Target, UPF0235 protein CFH03_01348 from unclassified Alphaproteobacteria (possibly one domain of it): MADSSPFSKAPGGTFLNLRLTPKASENRIGPVVTDADGEAVLKVAVTAPPEDGKANKAMIKLLAQSWRLPKIALSVKKGATGQRKTLLIDAPVAELLKRVDKNS

Starting binder, a 93-residue minibinder: LRKLTKEEKAFVSLVVKALIENDDDEEIKLYVEYIAEKAKRISKSASDKRDVVLTILLKLKKQNKKAFKRIVKEMRRSPYYYEYKEALEEAEQ

Backbone model:
């Protein structure tokens, strides 16, 4: 299946594979792309700079707002200092996907 | 109040800290939904869920009256009010 999802079930929630681009001209969520290792990732761009966790904080704020979750429901599980990251989201995967599809 | 599980204690601690540190009223509304949904997922019964919520409220009341009043206001106005009613009545005594 060529269209694997960047979302997967995790103990206690949902794993999300993403690639964060800091210092972008605008905040963006998407698209989903296939990374070099064949894994699906959600591209996310934030205007915030990368240093001192600022881009990570901006990313969490952007995603939490878009998906109508409090910021504490999202945490960086892997890749705190790199662009490729895995987030843990404290919502069941089916519920989270409804929020993602609604884009509200 | 019964003794909370390890998972319940971790959730309570995280939420209490976040609510004390948060001054964004719009995000507080999201916490009301999140707390109701998470407590339901991590508790085995309605009584256990109420105890989780009550523990959050009692800790807030003790540690930060402003945060307590803010979440209570949003809980009363929420579609989730019925989930909180019993805990709210007990916490405000």

The site comprises target residues R68 to A73 and a neighboring patch formed by D90, P92, E95 and R99. Binder helix 2 runs across it, placing E27, L30, Y31 and Y34 around target P70, E33 and E37 near R99 and E95, and K38 and R41 against D90. From binder helix 1, L14 and A18 rest on target I72. All structures and effects on binding come from computational prediction and are best read as plausible estimates, not measurements. Each mutant is built on and compared with the reference, the best design up to that point. Mutations always refer to the binder.

L30M+R41N is predicted to diminish binding sharply. M30 lies against target R68 and L69, as the leucine does. The short, neutral N41, however, only grazes target P92 and loses the arginine's salt bridge and backbone hydrogen bond to D90, which is the likelier cost.

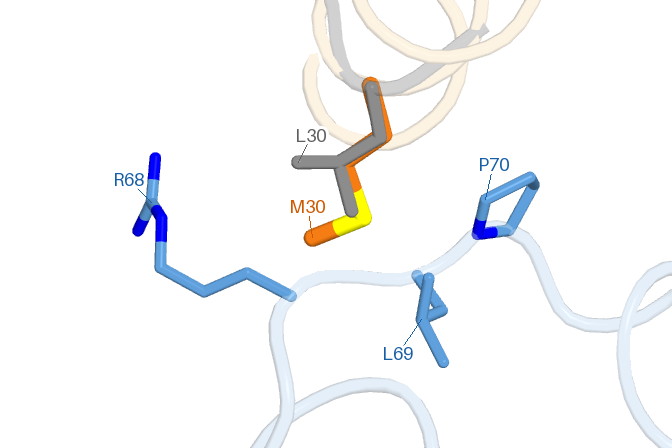
L30M beside target R68, L69 and P70, with the old side chain in gray, the new one in orange and target residues in blue. The close-ups each come from a single predicted structure, whose polar contacts are dashed; the discussion ignores those that don't recur across predictions.

K38F+R41Y ranks far worse. Both original side chains form salt bridges with target D90, whereas the mutant cannot be placed on the target with confidence. Uncharged rings are presumably poor partners for this carboxylate.

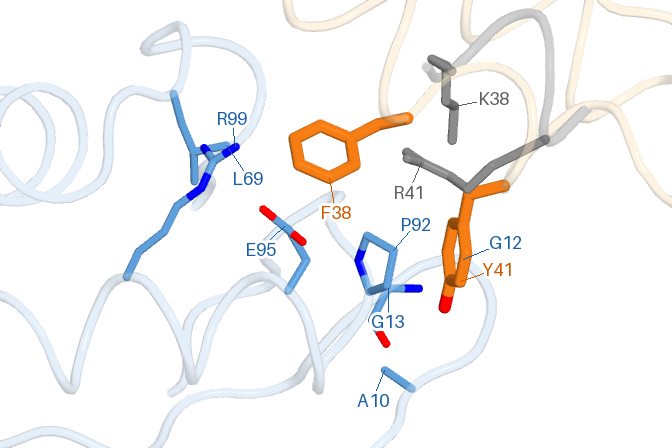
K38F and R41Y, with target residues including P92, E95 and R99.

E27Q+Y34F+K38R is strongly disfavored by the calculation and yields no reliable complex. It removes the charge that pairs with target K71 and the hydroxyl that hydrogen-bonds to target D90. R38 retains a positive charge, but its own effect cannot be separated.

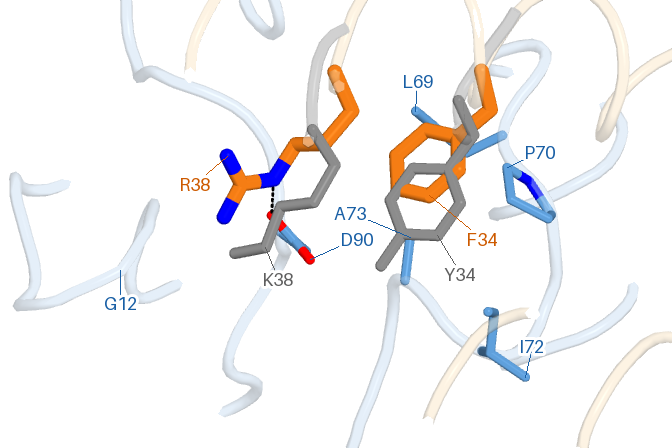
Y34F and K38R, with target residues including P70, I72, A73 and D90.

L14K+Y31L is predicted to improve binding and becomes the reference. K14 keeps the leucine's contact with target I72 and adds a hydrogen bond to its backbone, plausibly because lysine combines a long aliphatic stem with a terminal donor. L31 covers target P70 and I72, as the tyrosine does. The gain comes even though binder E27 and E33 lose their salt bridges to target K71 and R99, and binder K29 approaches the like-charged target R68.

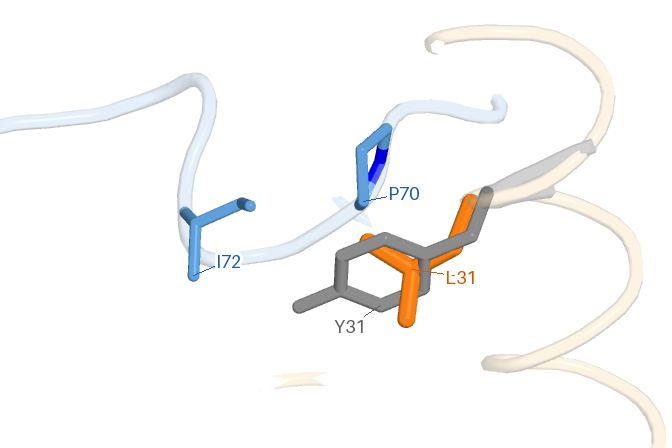
Y31L beside target P70 and I72.

V15L+A18V+Y34H ranks worse. Position 15 remains marginal to target I72, and V18 contacts it as the alanine does. H34 preserves the hydrogen bond to target D90 and the contact with P70, but the smaller ring no longer reaches I72 or A73. This reduced coverage may account for the decline.

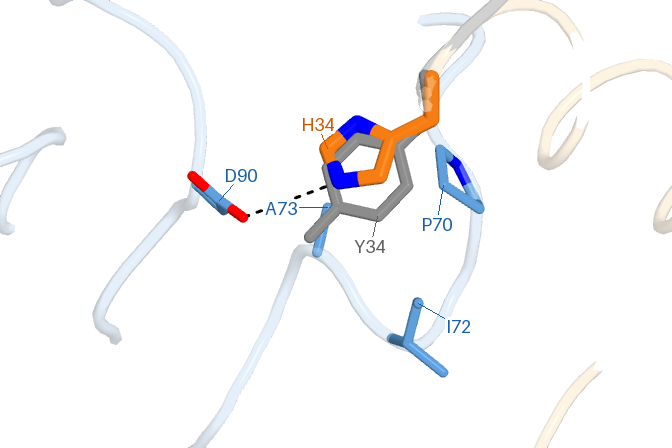
Y34H with target P70, I72, A73 and D90.

L30Y+L31Y+T55S is predicted to boost binding and replaces the reference, carrying K14 forward. Y30 meets the same target residues as the leucine, R68, L69 and P70, perhaps with a broader surface. The restored Y31 stays on P70 and I72, and position 55 in helix 3 has no persistent target contact with either residue. Binder E27 regains its salt bridge to target K71, E33 switches from R68 to R99, and K29 is no longer close to R68, although E37 nears the like-charged target E95. No single mutation can be credited.

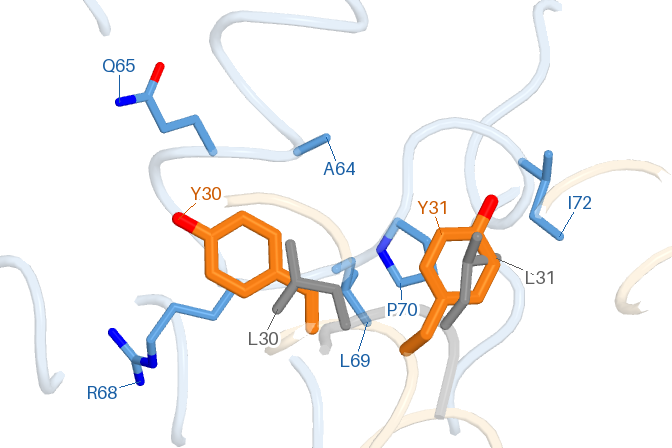
L30Y and L31Y, with target residues including R68, L69, P70 and I72.

For E27Q+E33D+R41W, predicted affinity is much lower. Q27 hydrogen-bonds to the target backbone at L69 and K71 but cannot form a salt bridge. The shorter D33 scarcely reaches target R99, which also loses its pairing with binder E37. W41 rests on target P92 but gives up the bonds to D90. Charge pairs thus disappear along the whole helix, a likely cause of the drop.

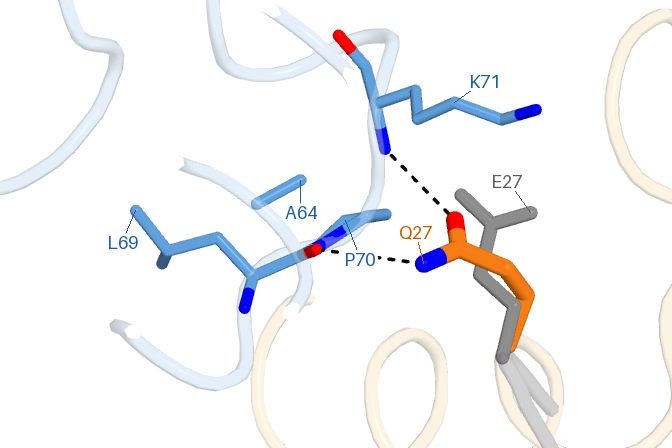
E27Q with target A64, L69, P70 and K71.

E27M+R41I is predicted to impair binding severely. The nonpolar replacements forfeit the salt bridges and backbone hydrogen bonds to target K71 and D90, and make only glancing contacts. Binder Y30 also slips off target L69 and P70, suggesting that the two charged residues help seat the helix between them.

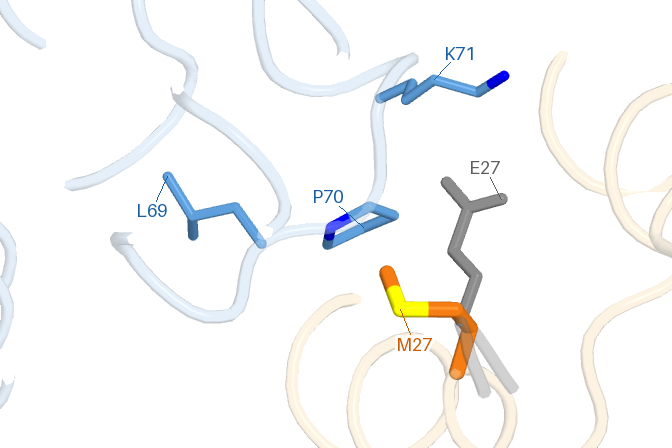
E27M near target L69, P70 and K71.

The calculation heavily disfavors V15W+E26V+Y34F, and the binding mode becomes uncertain. In the reference, V15 only brushes target I72 and E26 has no lasting contact. Y34F again removes the hydroxyl directed at target D90 and is a plausible cause, although the bulk of W15 could also interfere.

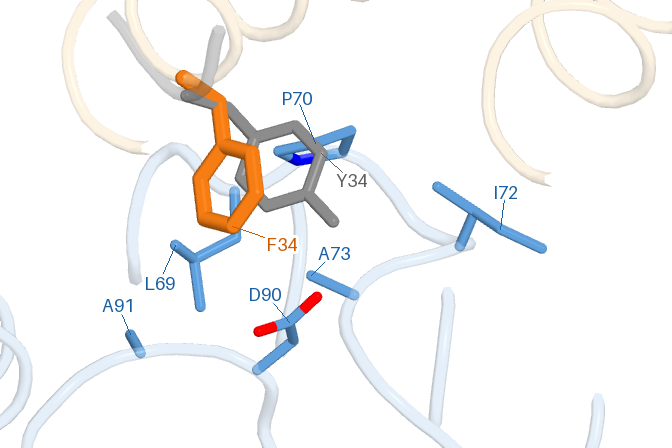
Y34F, with target residues including P70, I72, A73 and D90.

K14G+K38M+R41E ranks far below the reference, with no dependable placement on the target. Glycine lacks the side chain that engages target I72. Both positive partners of target D90 are also removed, and E41 would be expected to repel it.

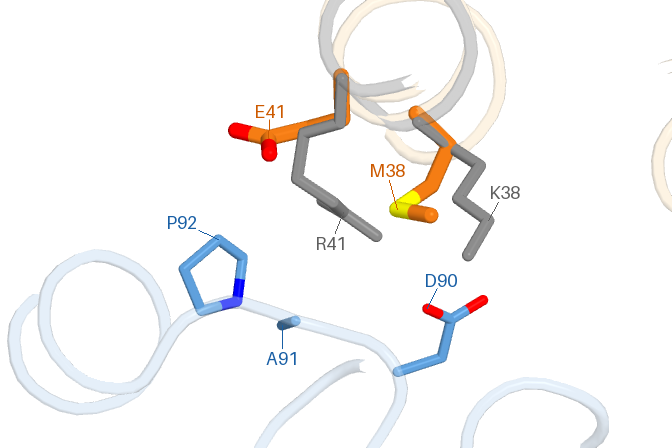
R41E and K38M, overlaid on the reference pose, with target D90, A91 and P92.

K14V+A18M+E26D is predicted to diminish binding. M18 maintains contact with target I72, and position 26 still has no steady partner. V14 is short and has no side-chain donor, so it loses the hydrogen bond and most of the contact with I72, the most evident explanation.

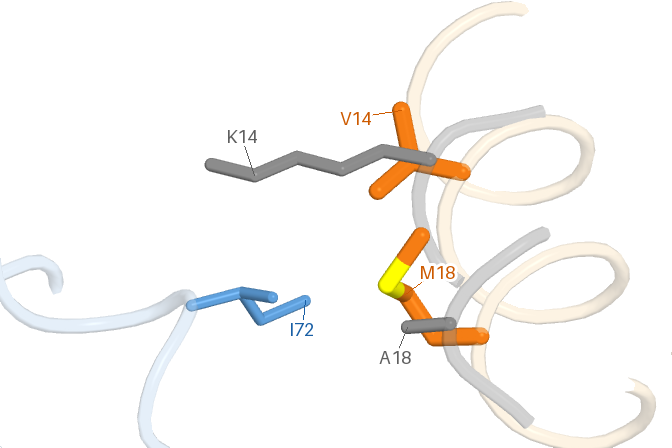
K14V and A18M beside target I72.

Predicted affinity is far lower for V15T+D24N+Y34Q, whose complex is not modelled with confidence. Binder V15 and the loop residue D24 make only marginal contacts, with target I72 and K71 respectively. The change at 34 probably matters more, since glutamine can donate a hydrogen bond but has no ring to spread over target P70, I72 and A73.

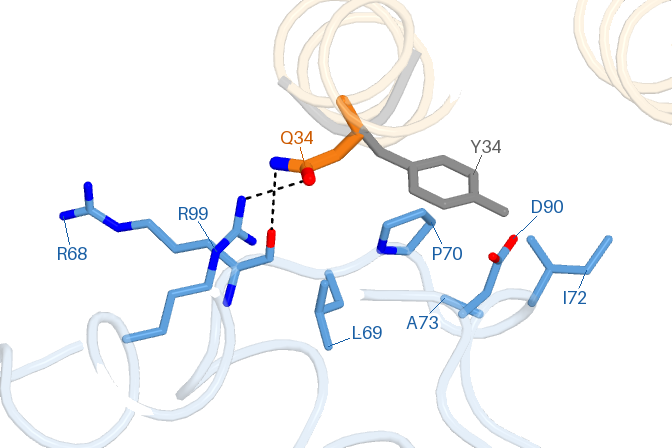
Y34Q, with target residues including P70, I72, A73 and D90.

K14V+Y34W+R41F is disfavored by the calculation. V14 again loses the hydrogen bond to target I72, F41 retains only the contact with P92, and binder E37 parts from target R99. W34 reproduces the tyrosine's packing and hydrogen-bonds to the backbone of D90. Tryptophan may therefore be tolerated, but the contacts do not establish why the decline is milder than in the other R41 mutants.

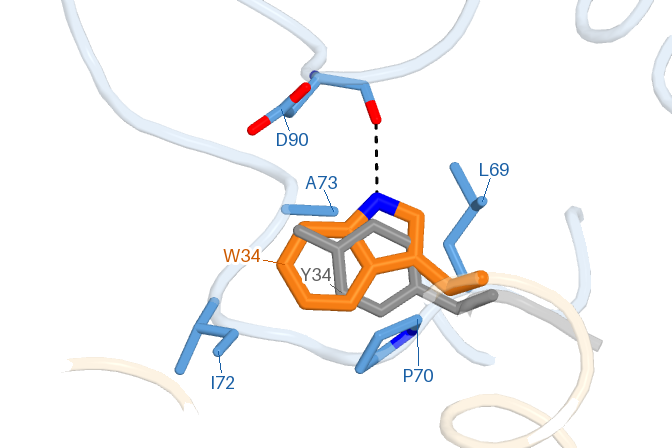
Y34W with target L69, P70, I72, A73 and D90.

K14I+E33Q+K38P is predicted to impair binding greatly, and no credible pose emerges. The mutations remove the groups that bond to target I72, R99 and D90, respectively. Proline may additionally distort helix 2 between Y34 and R41.

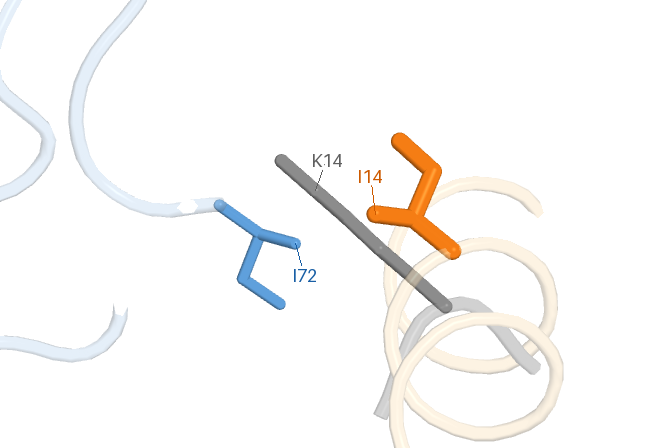
K14I beside target I72.

Y30F+E33K+Y34E ranks much worse and leaves the binder's position unresolved. F30 keeps a ring for target R68 to P70, but the other mutations probably introduce repulsion. K33 replaces the acidic partner of target R99, and E34 puts a carboxylate where the tyrosine donates a hydrogen bond to D90.

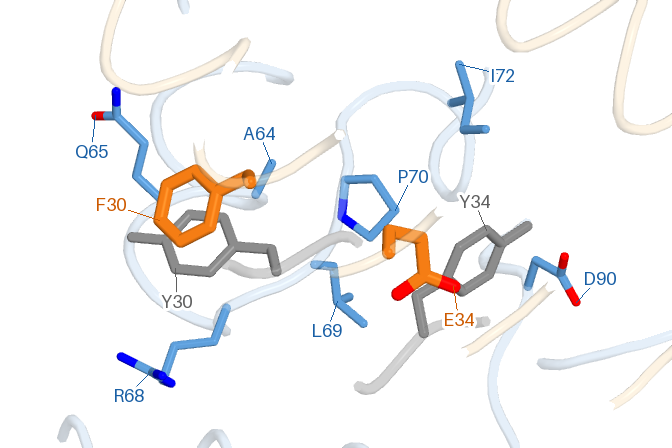
Y30F and Y34E, with target residues including R68, L69, P70, I72 and D90.

With A18L+E37D, predicted affinity falls steeply. The shorter D37 is no longer close to the like-charged target E95, but it also loses the glutamate's salt bridge to R99. L18 still contacts target I72, yet binder K14 loses its hydrogen bond there, possibly through crowding. Either loss could contribute.

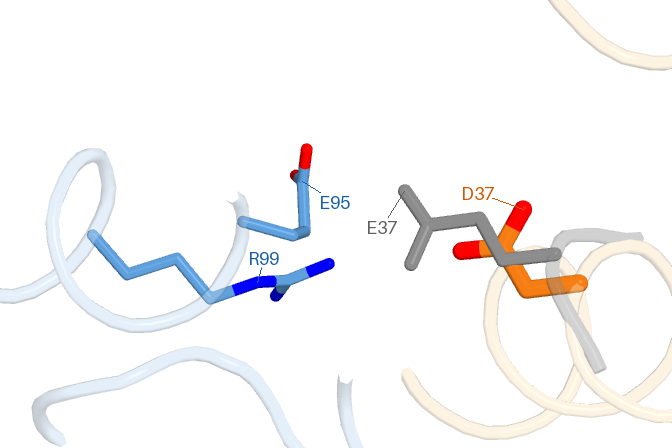
E37D near target E95 and R99.

Y30K+E33K+Y34I is strongly disfavored, and the calculation finds no trustworthy arrangement of the two chains. The lysines would bring positive charge toward target R68 and R99, where repulsion is likely. I34 offers neither the ring nor the hydroxyl with which tyrosine spans target P70 to D90.

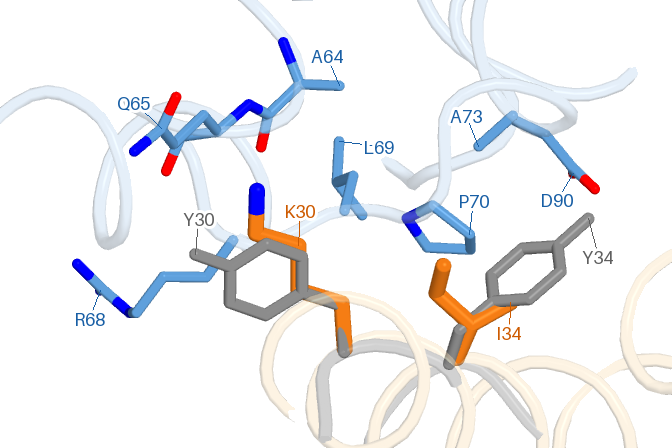
Y34I and Y30K, overlaid on the reference pose, with target residues including R68, L69, P70, A73 and D90.

The best design overall is the starting binder with L14K+L30Y+T55S, position 31 having returned to tyrosine. It ranks far better than the start, and its interface is predicted with confidence.

Final binder: LRKLTKEEKAFVSKVVKALIENDDDEEIKYYVEYIAEKAKRISKSASDKRDVVLSILLKLKKQNKKAFKRIVKEMRRSPYYYEYKEALEEAEQ

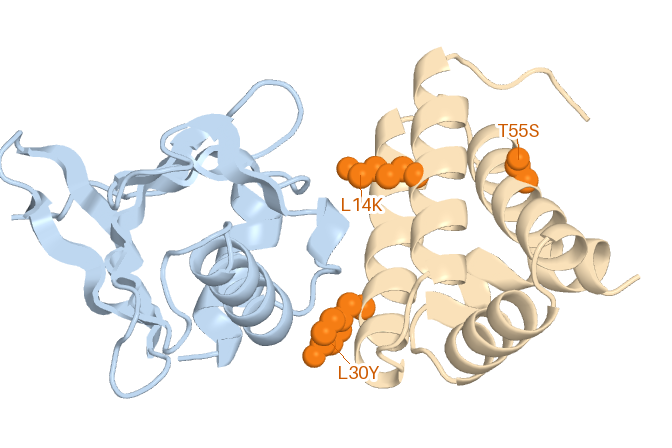
The final complex, with the target in pale blue, the binder in pale orange and side chains that differ from the start as orange spheres.

Because the mutations come in groups, preferences at single positions are inferences. The predictions favor a helix that covers target L69, P70, I72 and A73 with large side chains, here Y30, Y31 and Y34, although leucine appears acceptable at 31. Position 34 seems to need both a broad ring and a hydrogen-bond donor for target D90. Mutants with histidine or tryptophan there keep that bond and decline less than those with phenylalanine, glutamine, glutamate or isoleucine. On helix 1, the calculation favors K14, which reaches the backbone of target I72, alongside a small A18.

Around this core, the predictions favor long side chains of complementary charge: binder E27 for target K71, E33 and E37 for R99, and K38 and R41 for D90. Every mutant that replaces R41 ranks worse. The changes to avoid, on this evidence, are neutralizing or reversing these charges, shortening the glutamates to aspartate, stripping the ring or donor from position 34, and placing proline within helix 2.